# Editing an antibody Fv against a YciI family protein

The target is a YciI family protein from the Terrabacteria group, possibly a single domain of it.

Target (residues unprefixed): MLFMMIVKASKNSEAGNLPSPELREAMTRYNEELVKAGVRIMAKGLHPSSNGIRLSYPKEGGTPVVTDGPFSDDLVAGFILIDVKSREEAIEWAMRMPDPQGFGDGQIELRQVFE

Starting Fv (heavy chain H:, light chain L:, each numbered sequentially): VH: DVQLQESGPSLVKPSQTLSLTCSVTGDTTNLYMFSWIRKFPGNRLEYMGYVFVTGSSDYNPSLKSRISITRDTSKNQYYLDLNSVTTEDTATYYCANENFDYWGQGTLVTVSA VL: DIVLTQSPATLSVTPGNSVSLSCRASQSVLRGLHWYQQKSHESPRLLIKAATTLLSGIPSRFSGSGSGTDFTLSINSVETEDFGMYFCQQGFIRPITFGGGTKLEIK

Here is the predicted structure of the unmutated complex.
């Protein structure tokens, strides 16, 4: 079963600041655990939304409205795609992730991926 | 809401196994992990370990050689086994959920000959 | 293991006065520090998570501050129901560890 662990952005990640050395080390160990368990498919960080483009389709059949970043909602800092045996296993891996922002304001969204 | 309750013997002899049960009642739909914590005489707290509803567990390294935390999800029960106890294991034992916002009432276990 | 050092060990206060309780970590835990109250014959009660986030139902006279290694729990205008033990706990690095506690008692 494929799941995506979606790491939500923070003020710090949106400002382009690197994570603390302590958080980077904790995330490195976490990723090594995922690889050792054979469940990690892909893990990538995203640039801040200031580098992003949002296309909206407010009219049926119309051309999109293009909006340059930065954005204020629905922001993603990165993701990890995993292949696991069950939804509960995916939840366990998500709960083992260090606070991805390190400030107690981190958020992870766990979504099953179509195969 | 959610209620946790510890049960088991209040007196255990040295070298025996301490076995406790955490019974969980109420709405458990968003609860995935349960922990055991103990409080020694003198008010020191020690985190012992956890079990996930999947059966996966992890333990404080200081206890790893003699601790087992297991579960029965059909009963919403979570079990602590601590082998080879000594008088230094005398403590009040608590179970708690993953965020430590729900705790059992605690059960005092005395280890004495 | 991360050692959390709480100070003072005992704090005597007259109700209506404000107090601050200290928790110092032996290495950075970022904001992964939590505060608990435990009254006599009761279970620990989570007051503040992630250094500063007050839990629902906790009176607004409680607040938390700090990050990294130095953390403070503040009680503005202490009330008689506030007396008891206060513990800090870190969950950033395994194993989870607790501070030694501060006893808040009536003067």
């Amino acid at each position: 079963m494929l799941f995506m662990m979606i790491v939500k952005a923070s003020k710090n990640s949106e400002a382009g600041n690197l994570p603390s050395p302590e958080l980077r080390e904790a995330m490195t160990r976490y990723n090594e655990e995922l690889v050792k368990a054979g469940v990690r498919i892909m893990a990538k960080g995203l640039h801040p939304s200031s580098n992003g483009i949002r296309l909206s389709y407010p009219k049926e059949g119309g051309t999109p409205v293009v909006t340059d970043g930065p954005f204020s909602d629905d922001l993603v800092a990165g993701f990890i795609l995993i292949d696991v045996k069950s939804r509960e296993e995916a939840i366990e891996w998500a709960m083992r992730m260090p606070d991805p922002q390190g400030f107690g304001d981190g958020q992870i969204e766990l979504r099953q991926v179509f195969e | 809401d959610v209620q946790l309750q510890e049960s088991g013997p209040s007196l255990v002899k040295p070298s025996q196994t301490l076995s406790l049960t955490c019974s969980v009642t109420g709405d458990t739909t968003n609860l995935y992990m349960f922990s055991w914590i103990r409080k020694f005489p003198g008010n020191r707290l020690e985190y012992m370990g956890y079990v996930f509803v999947t059966g996966s567990s992890d333990y404080n390294p200081s206890l790893k050689s003699r601790i087992s935390i297991t579960r029965d999800t059909s009963k919403n029960q979570y079990y602590l086994d601590l082998n080879s106890v000594t008088t230094e294991d005398t403590a009040t034992y608590y179970c708690a959920n993953e965020n430590f916002d729900y705790w059992g009432q605690g059960t005092l276990v005395t280890v004495s000959a | 293991d991360i050692v959390l050092t709480q100070s003072p060990a005992t704090l005597s206060v007259t109700p209506g006065n404000s107090v601050s309780l200290s928790c110092r970590a032996s290495q950075s835990v970022l904001r992964g520090l939590h505060w608990y109250q435990q009254k006599s014959h009761e279970s620990p009660r989570l007051l503040i998570k992630a250094a500063t986030t007050l839990l629902s139902g906790i009176p607004s006279r409680f607040s938390g501050s700090g990050s990294g290694t130095d953390f403070t729990l503040s009680i503005n205008s202490v009330e008689t129901e506030d007396f008891g033990m206060y513990f800090c706990q870190q969950g950033f690095i395994r194993p989870i560890t607790f501070g030694g506690g501060t006893k808040l008692e009536i003067k």

Nothing here is measured; all structures and outcomes are computer predictions.

## Step 1: H:T29->K/H:Y32->L/H:E98->L

In this variant, predicted recognition of the target is poorer than in the starting design, our first baseline. Originally, H:Y32 in CDR-H1 packs against I91 and M95 on a target helix, H:E98 in CDR-H3 also meets M95, and H:T29 makes no steady contact. The variant has no reliable pose, so losing the aromatic ring is only one possible cause.

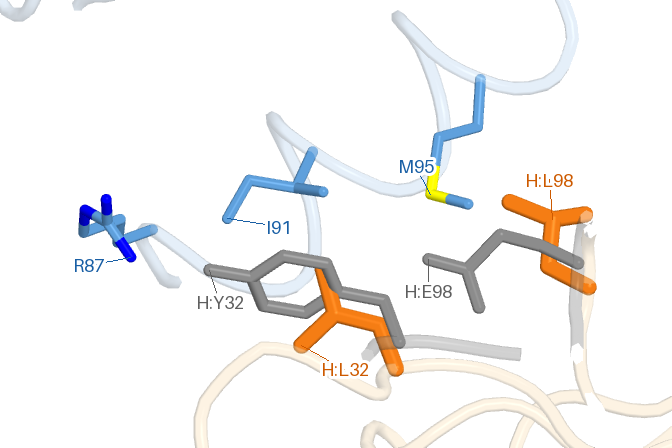
H:Y32->L and H:E98->L near R87, I91 and M95, with old side chains gray, new ones orange and target residues blue. Throughout, dashed lines are the polar contacts of just the one model drawn; the description keeps to bonds found in a majority of the models.

## Step 2: H:T54->I

H:T54->I weakens predicted binding. This CDR-H2 threonine packs on E88 and hydrogen-bonds to E92, while the isoleucine version cannot be placed confidently. Isoleucine keeps the branching but drops the hydroxyl, which probably matters beside these acidic residues.

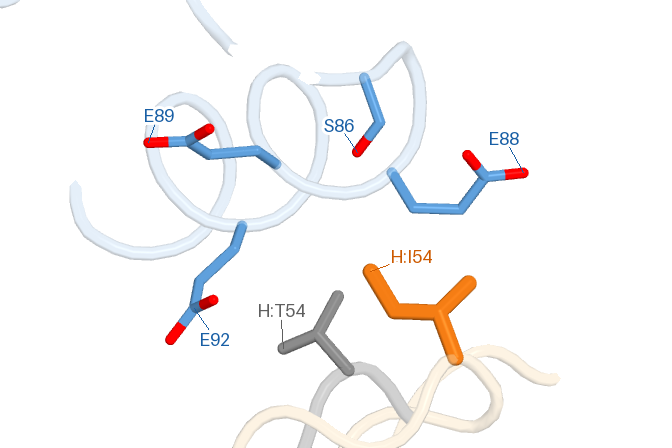
H:T54->I near S86, E88, E89 and E92.

## Step 3: H:F100->A/L:R31->M/L:I93->Y

With these edits, predicted binding goes up, and this becomes the baseline. In CDR-L1, L:R31 lay against F103; methionine covers both G102 and F103, plausibly suiting this nonpolar stretch of loop. L:Y93 in CDR-L3 newly grazes E22, H:100 has no steady contact either way, and H:E98 loses M95. No single edit can take the credit.

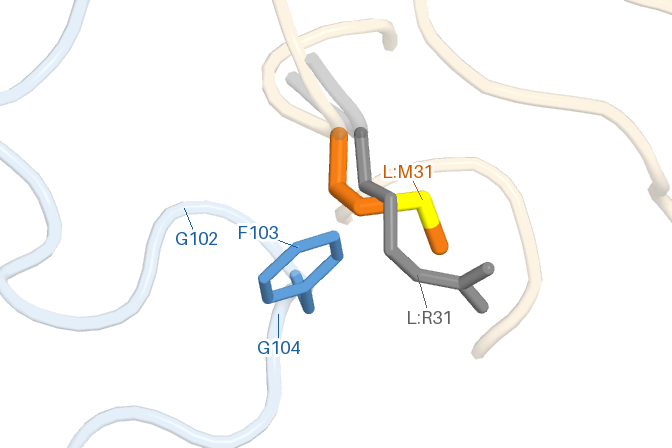
L:R31->M beside G102, F103 and G104.

## Step 4: H:D58->F/H:E98->N

The modelled interaction keeps about the strength of the baseline, which stays in place. H:N98 reaches M95 where the glutamate no longer did, while neither residue at H:58 engages the target steadily. The edits may be neutral or may cancel.

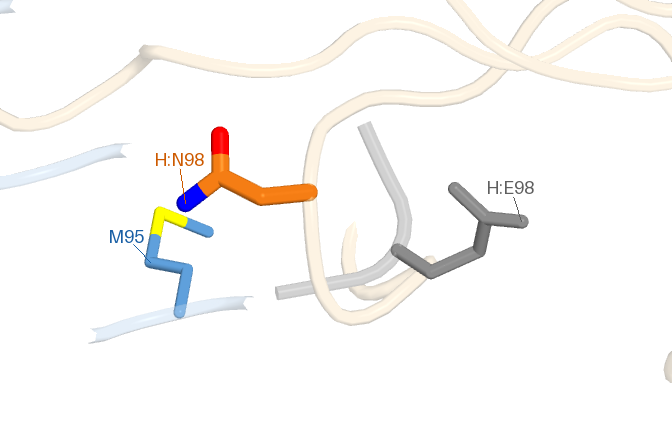
H:E98->N beside M95.

## Step 5: H:T29->K/L:G32->N

For binding to the target, the predicted result is a gain, and both edits carry forward. Neither position holds a steady contact before or after, although H:E98 returns to M95. An indirect effect on loop shape is possible. H:T29->K is evidently tolerable, which shifts suspicion in step 1 toward the other edits.

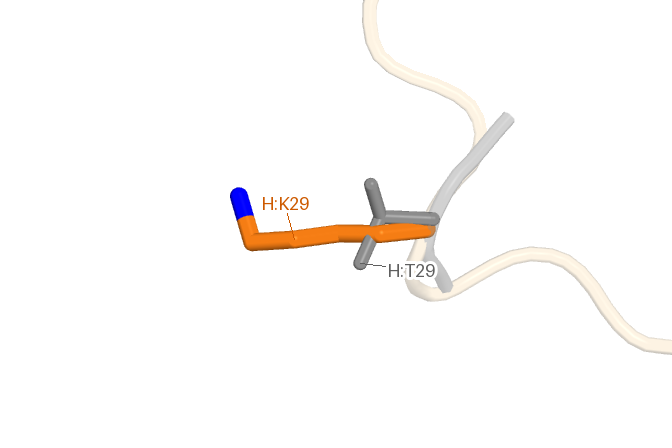
H:T29->K, with no target residue close enough to draw.

## Step 6: H:Y32->K/L:L30->R

In this variant, predicted recognition is far poorer than in the baseline. H:Y32 was packing on I91 and M95, and L:L30 in CDR-L1 on G102. No dependable pose remains, perhaps because both edits put charge where there was nonpolar packing.

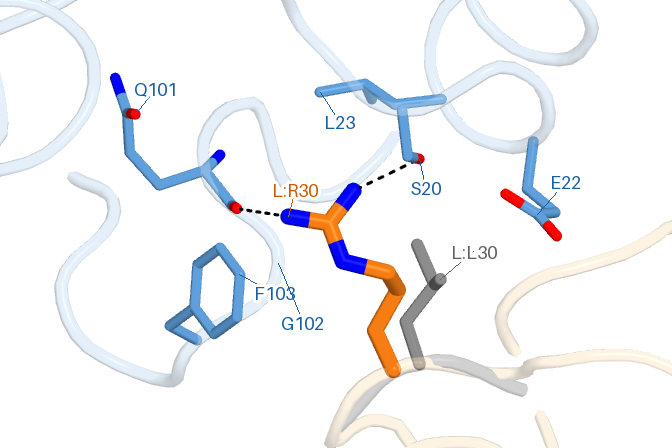
L:L30->R near S20, E22, L23, Q101, G102 and F103.

## Step 7: H:Y32->F/L:F92->P

This pair greatly weakens predicted binding. H:F32 keeps I91 but loses M95. In CDR-L3, L:F92 rested on the helical residues E22 and A26, and proline holds neither. Proline removes a broad packing surface and may reshape the loop, so we cannot simply blame the missing tyrosine hydroxyl.

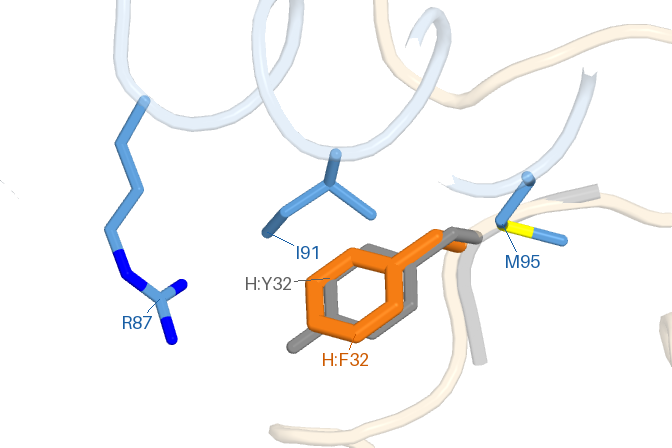
H:Y32->F near R87, I91 and M95.

## Step 8: H:Y32->M/L:L30->N

Here predicted binding goes sharply down. The contacts of H:Y32 with I91 and M95, and of L:L30 with G102, give way to an uncertain pose. Neither replacement is charged, so shape and nonpolar surface probably matter at one or both sites.

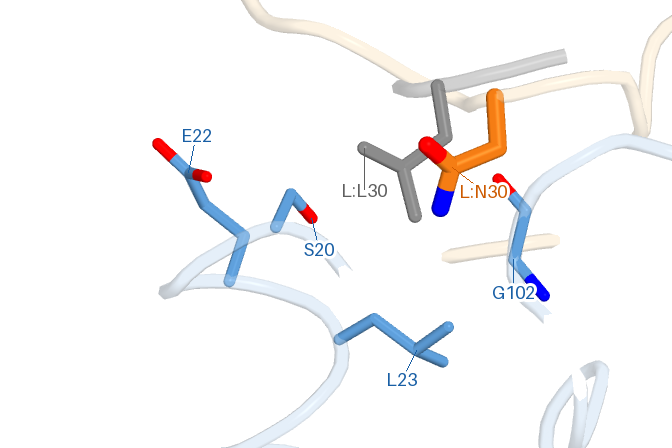
L:L30->N near S20, E22, L23 and G102.

## Step 9: H:F52->R/L:L30->M

The modelled interaction loses much strength against the baseline, with no trustworthy pose. H:F52 in CDR-H2 normally lies across E92, M95 and R96, and arginine would bring positive charge close to R96. That looks more disruptive than methionine replacing leucine at G102, but the edits are not separated.

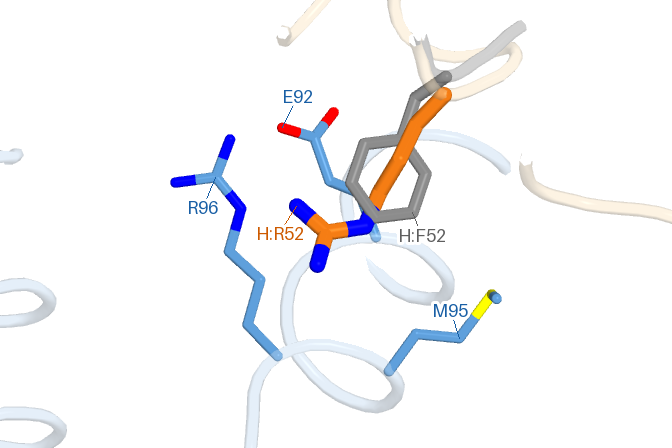
H:F52->R near E92, M95 and R96, with the variant laid onto the earlier design's pose.

## Step 10: H:F52->H/H:T54->K

The predicted result for binding is a large loss, and the variant cannot be placed reliably. Histidine offers E92, M95 and R96 a smaller, more polar ring. Lysine might seem a match for E88 and E92, but its long chain may not reproduce threonine's close-range hydrogen bond.

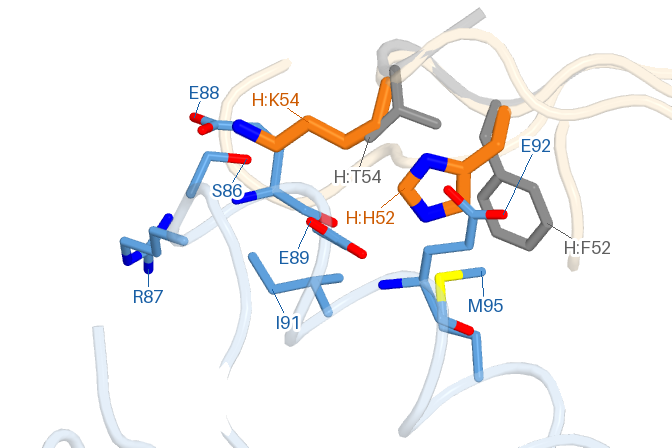
H:T54->K and H:F52->H near S86, R87, E88, E89, I91, E92 and M95, laid onto the earlier design's pose.

## Step 11: H:T54->Y/L:M31->K

In this variant, predicted recognition falls far below the baseline, and the pose is uncertain. Tyrosine has a hydroxyl, but probably holds it too far out to replace threonine at E88 and E92. Lysine meanwhile brings charge back to where methionine lay on F103.

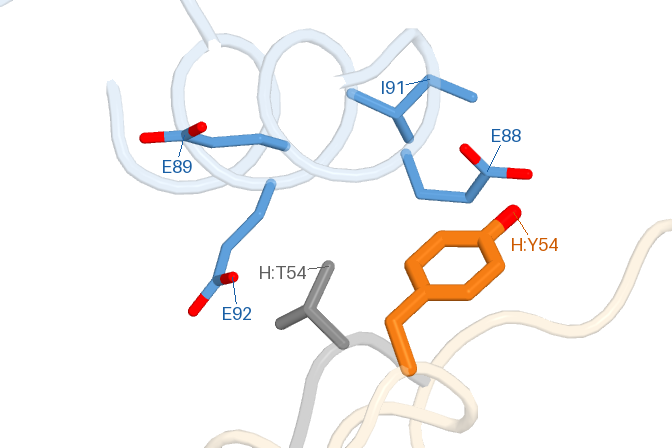
H:T54->Y near E88, E89, I91 and E92.

## Step 12: L:L30->G/L:Y93->I

These edits weaken predicted binding. Glycine gives up leucine's contact with G102, and L:F92 trades A26 for L23. Isoleucine at L:93 brushes E22 just as tyrosine did, making the missing leucine the likelier cause.

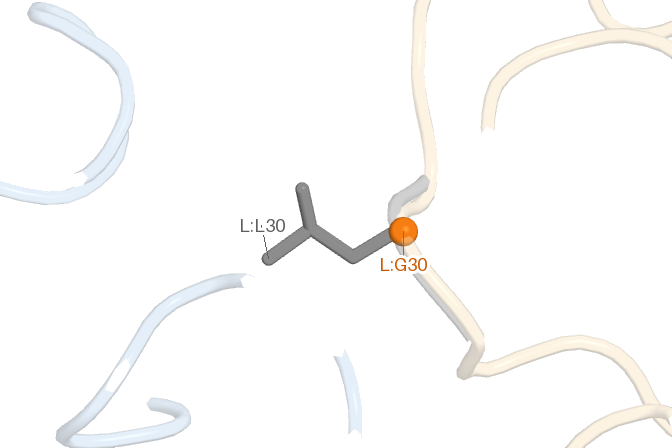
L:L30->G, with the old binder laid onto the new pose and no target residue close enough to draw.

## Step 13: H:T54->S

With H:T54->S, predicted binding goes down. Serine keeps the hydrogen bond to E92 but no longer packs on E88. Together with step 2, this suggests that threonine's methyl and hydroxyl both contribute.

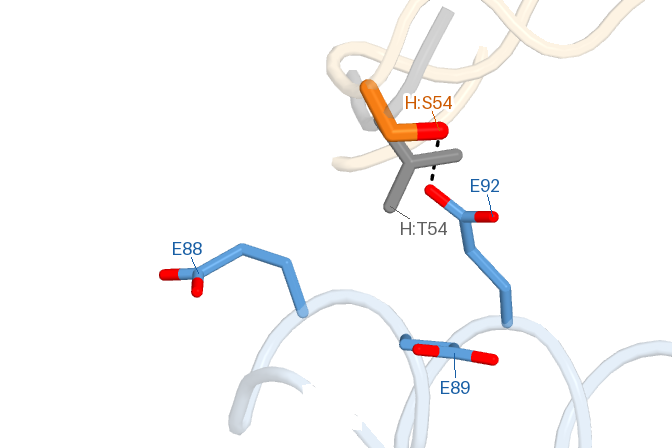
H:T54->S near E88, E89 and E92.

## Step 14: H:S57->A

The modelled interaction gains strength, making this the baseline. Neither serine nor alanine at this CDR-H2 position contacts the target steadily, but neighbouring H:D58 now forms a salt bridge with R96. The edit may help by positioning that aspartate.

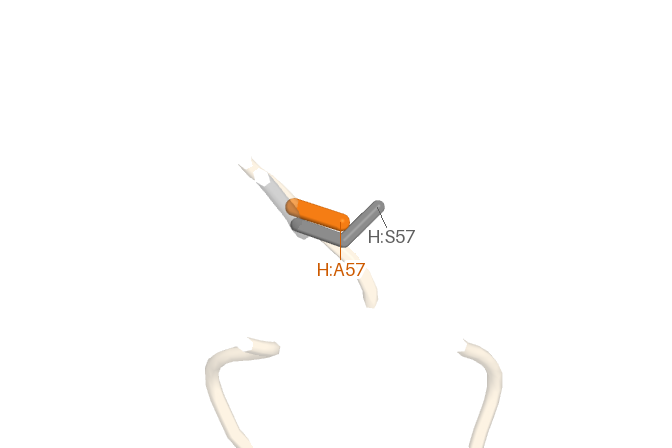
H:S57->A, with no target residue close enough to draw.

## Step 15: L:L30->G

Binding shows a predicted loss relative to the baseline. The leucine by now packs on both L23 and G102, and glycine reaches neither. L:F92 again swaps A26 for L23, apparently without making up the difference. Tested alone, this edit supports our reading of step 12.

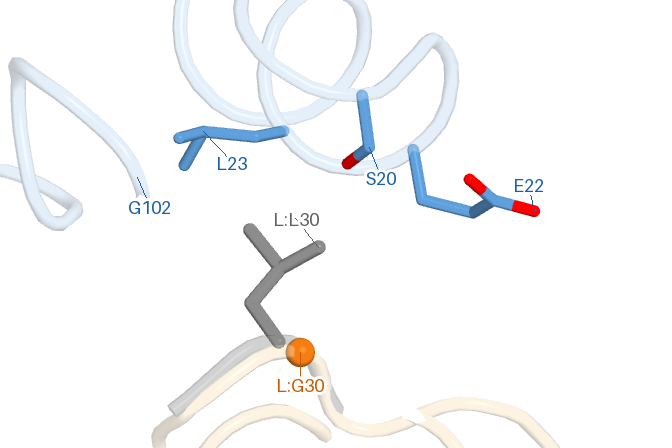
L:L30->G near S20, E22, L23 and G102.

## Step 16: H:E98->N/L:G91->S

In this variant, predicted recognition improves, and it becomes the baseline. Asparagine packs on M95 as glutamate did, and L:91 in CDR-L3 has no steady contact before or after. A neutral neighbour may suit methionine, or serine may steady the loop. The contacts do not settle it, and H:E98->N came with no net gain in step 4.

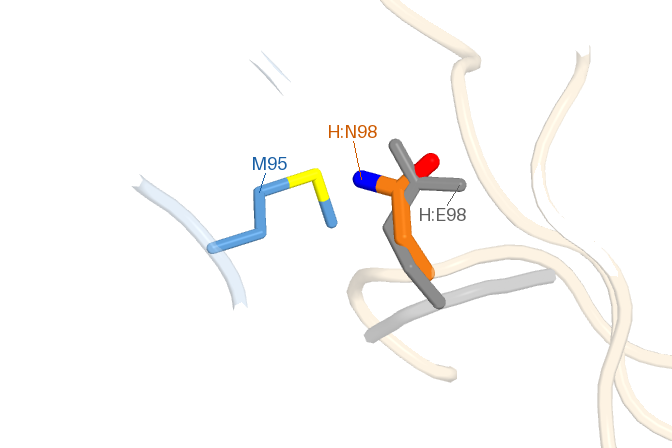
H:E98->N next to M95.

## Step 17: H:F52->K/L:M31->N

This pair severely weakens predicted binding and leaves no credible pose. It removes the ring lying over E92, M95 and R96, along with the methionine against F103. Polar replacements probably serve one or both packing sites poorly.

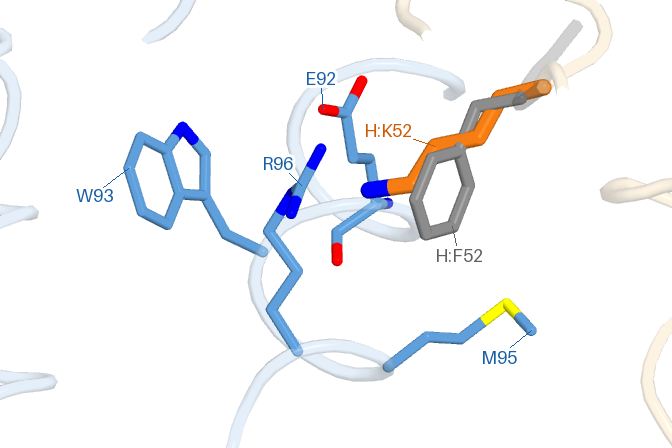
H:F52->K near E92, W93, M95 and R96, with the variant laid onto the earlier design's pose.

## Step 18: H:Y32->D/L:N32->F

With these edits, predicted binding drops steeply, and the pose is unresolved. In the baseline, H:Y32 hydrogen-bonds to R87 and packs on I91, while L:N32 only skims D99. Aspartate could complement R87 in charge but lacks tyrosine's reach and ring, and phenylalanine may crowd the light-chain side.

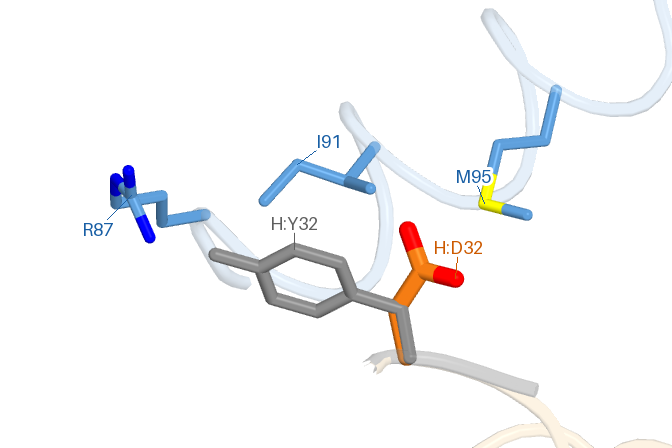
H:Y32->D near R87, I91 and M95, with the variant laid onto the earlier design's pose.

## The final design and what the target wants

The best design is the one from step 16: VH: DVQLQESGPSLVKPSQTLSLTCSVTGDTKNLYMFSWIRKFPGNRLEYMGYVFVTGSADYNPSLKSRISITRDTSKNQYYLDLNSVTTEDTATYYCANNNADYWGQGTLVTVSA VL: DIVLTQSPATLSVTPGNSVSLSCRASQSVLMNLHWYQQKSHESPRLLIKAATTLLSGIPSRFSGSGSGTDFTLSINSVETEDFGMYFCQQSFYRPITFGGGTKLEIK

It carries H:T29->K/H:S57->A/H:E98->N/H:F100->A and L:R31->M/L:G32->N/L:G91->S/L:I93->Y. Its predicted binding is far better than the starting design's, with moderate confidence in the interface.

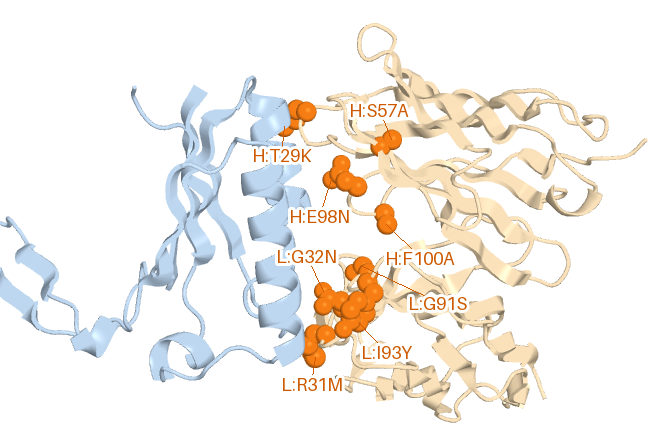
The whole final complex, target pale blue and binder pale orange, with side chains that differ from the start as orange spheres.

Along the target's R87 to R96 helix, the predictions favor tyrosine at H:32 for R87 and I91, and phenylalanine at H:52 across E92, M95 and R96. Every replacement of either ring fares worse, though always alongside other edits. The cleanest evidence is for threonine at H:54, which both packs on E88 and hydrogen-bonds to E92. H:V53 and H:S56 add packing and a hydrogen bond to those same glutamates, and H:N98 meets M95. Alanine at H:57 is favored, apparently because it lets the acidic H:D58 pair with R96.

On the light chain, the predictions favor nonpolar packing: leucine at L:30 against L23 and G102, methionine at L:31 against F103, and phenylalanine at L:92 against E22 and A26. Of these, only L:30 is tested alone. L:R94 remains near the like-charged R96, an untested liability.

The predictions argue against shrinking these packing residues, making them polar or charged, or replacing H:T54 with something bulkier or smaller. The gains come with edits around those contacts, often at positions that hardly touch the target.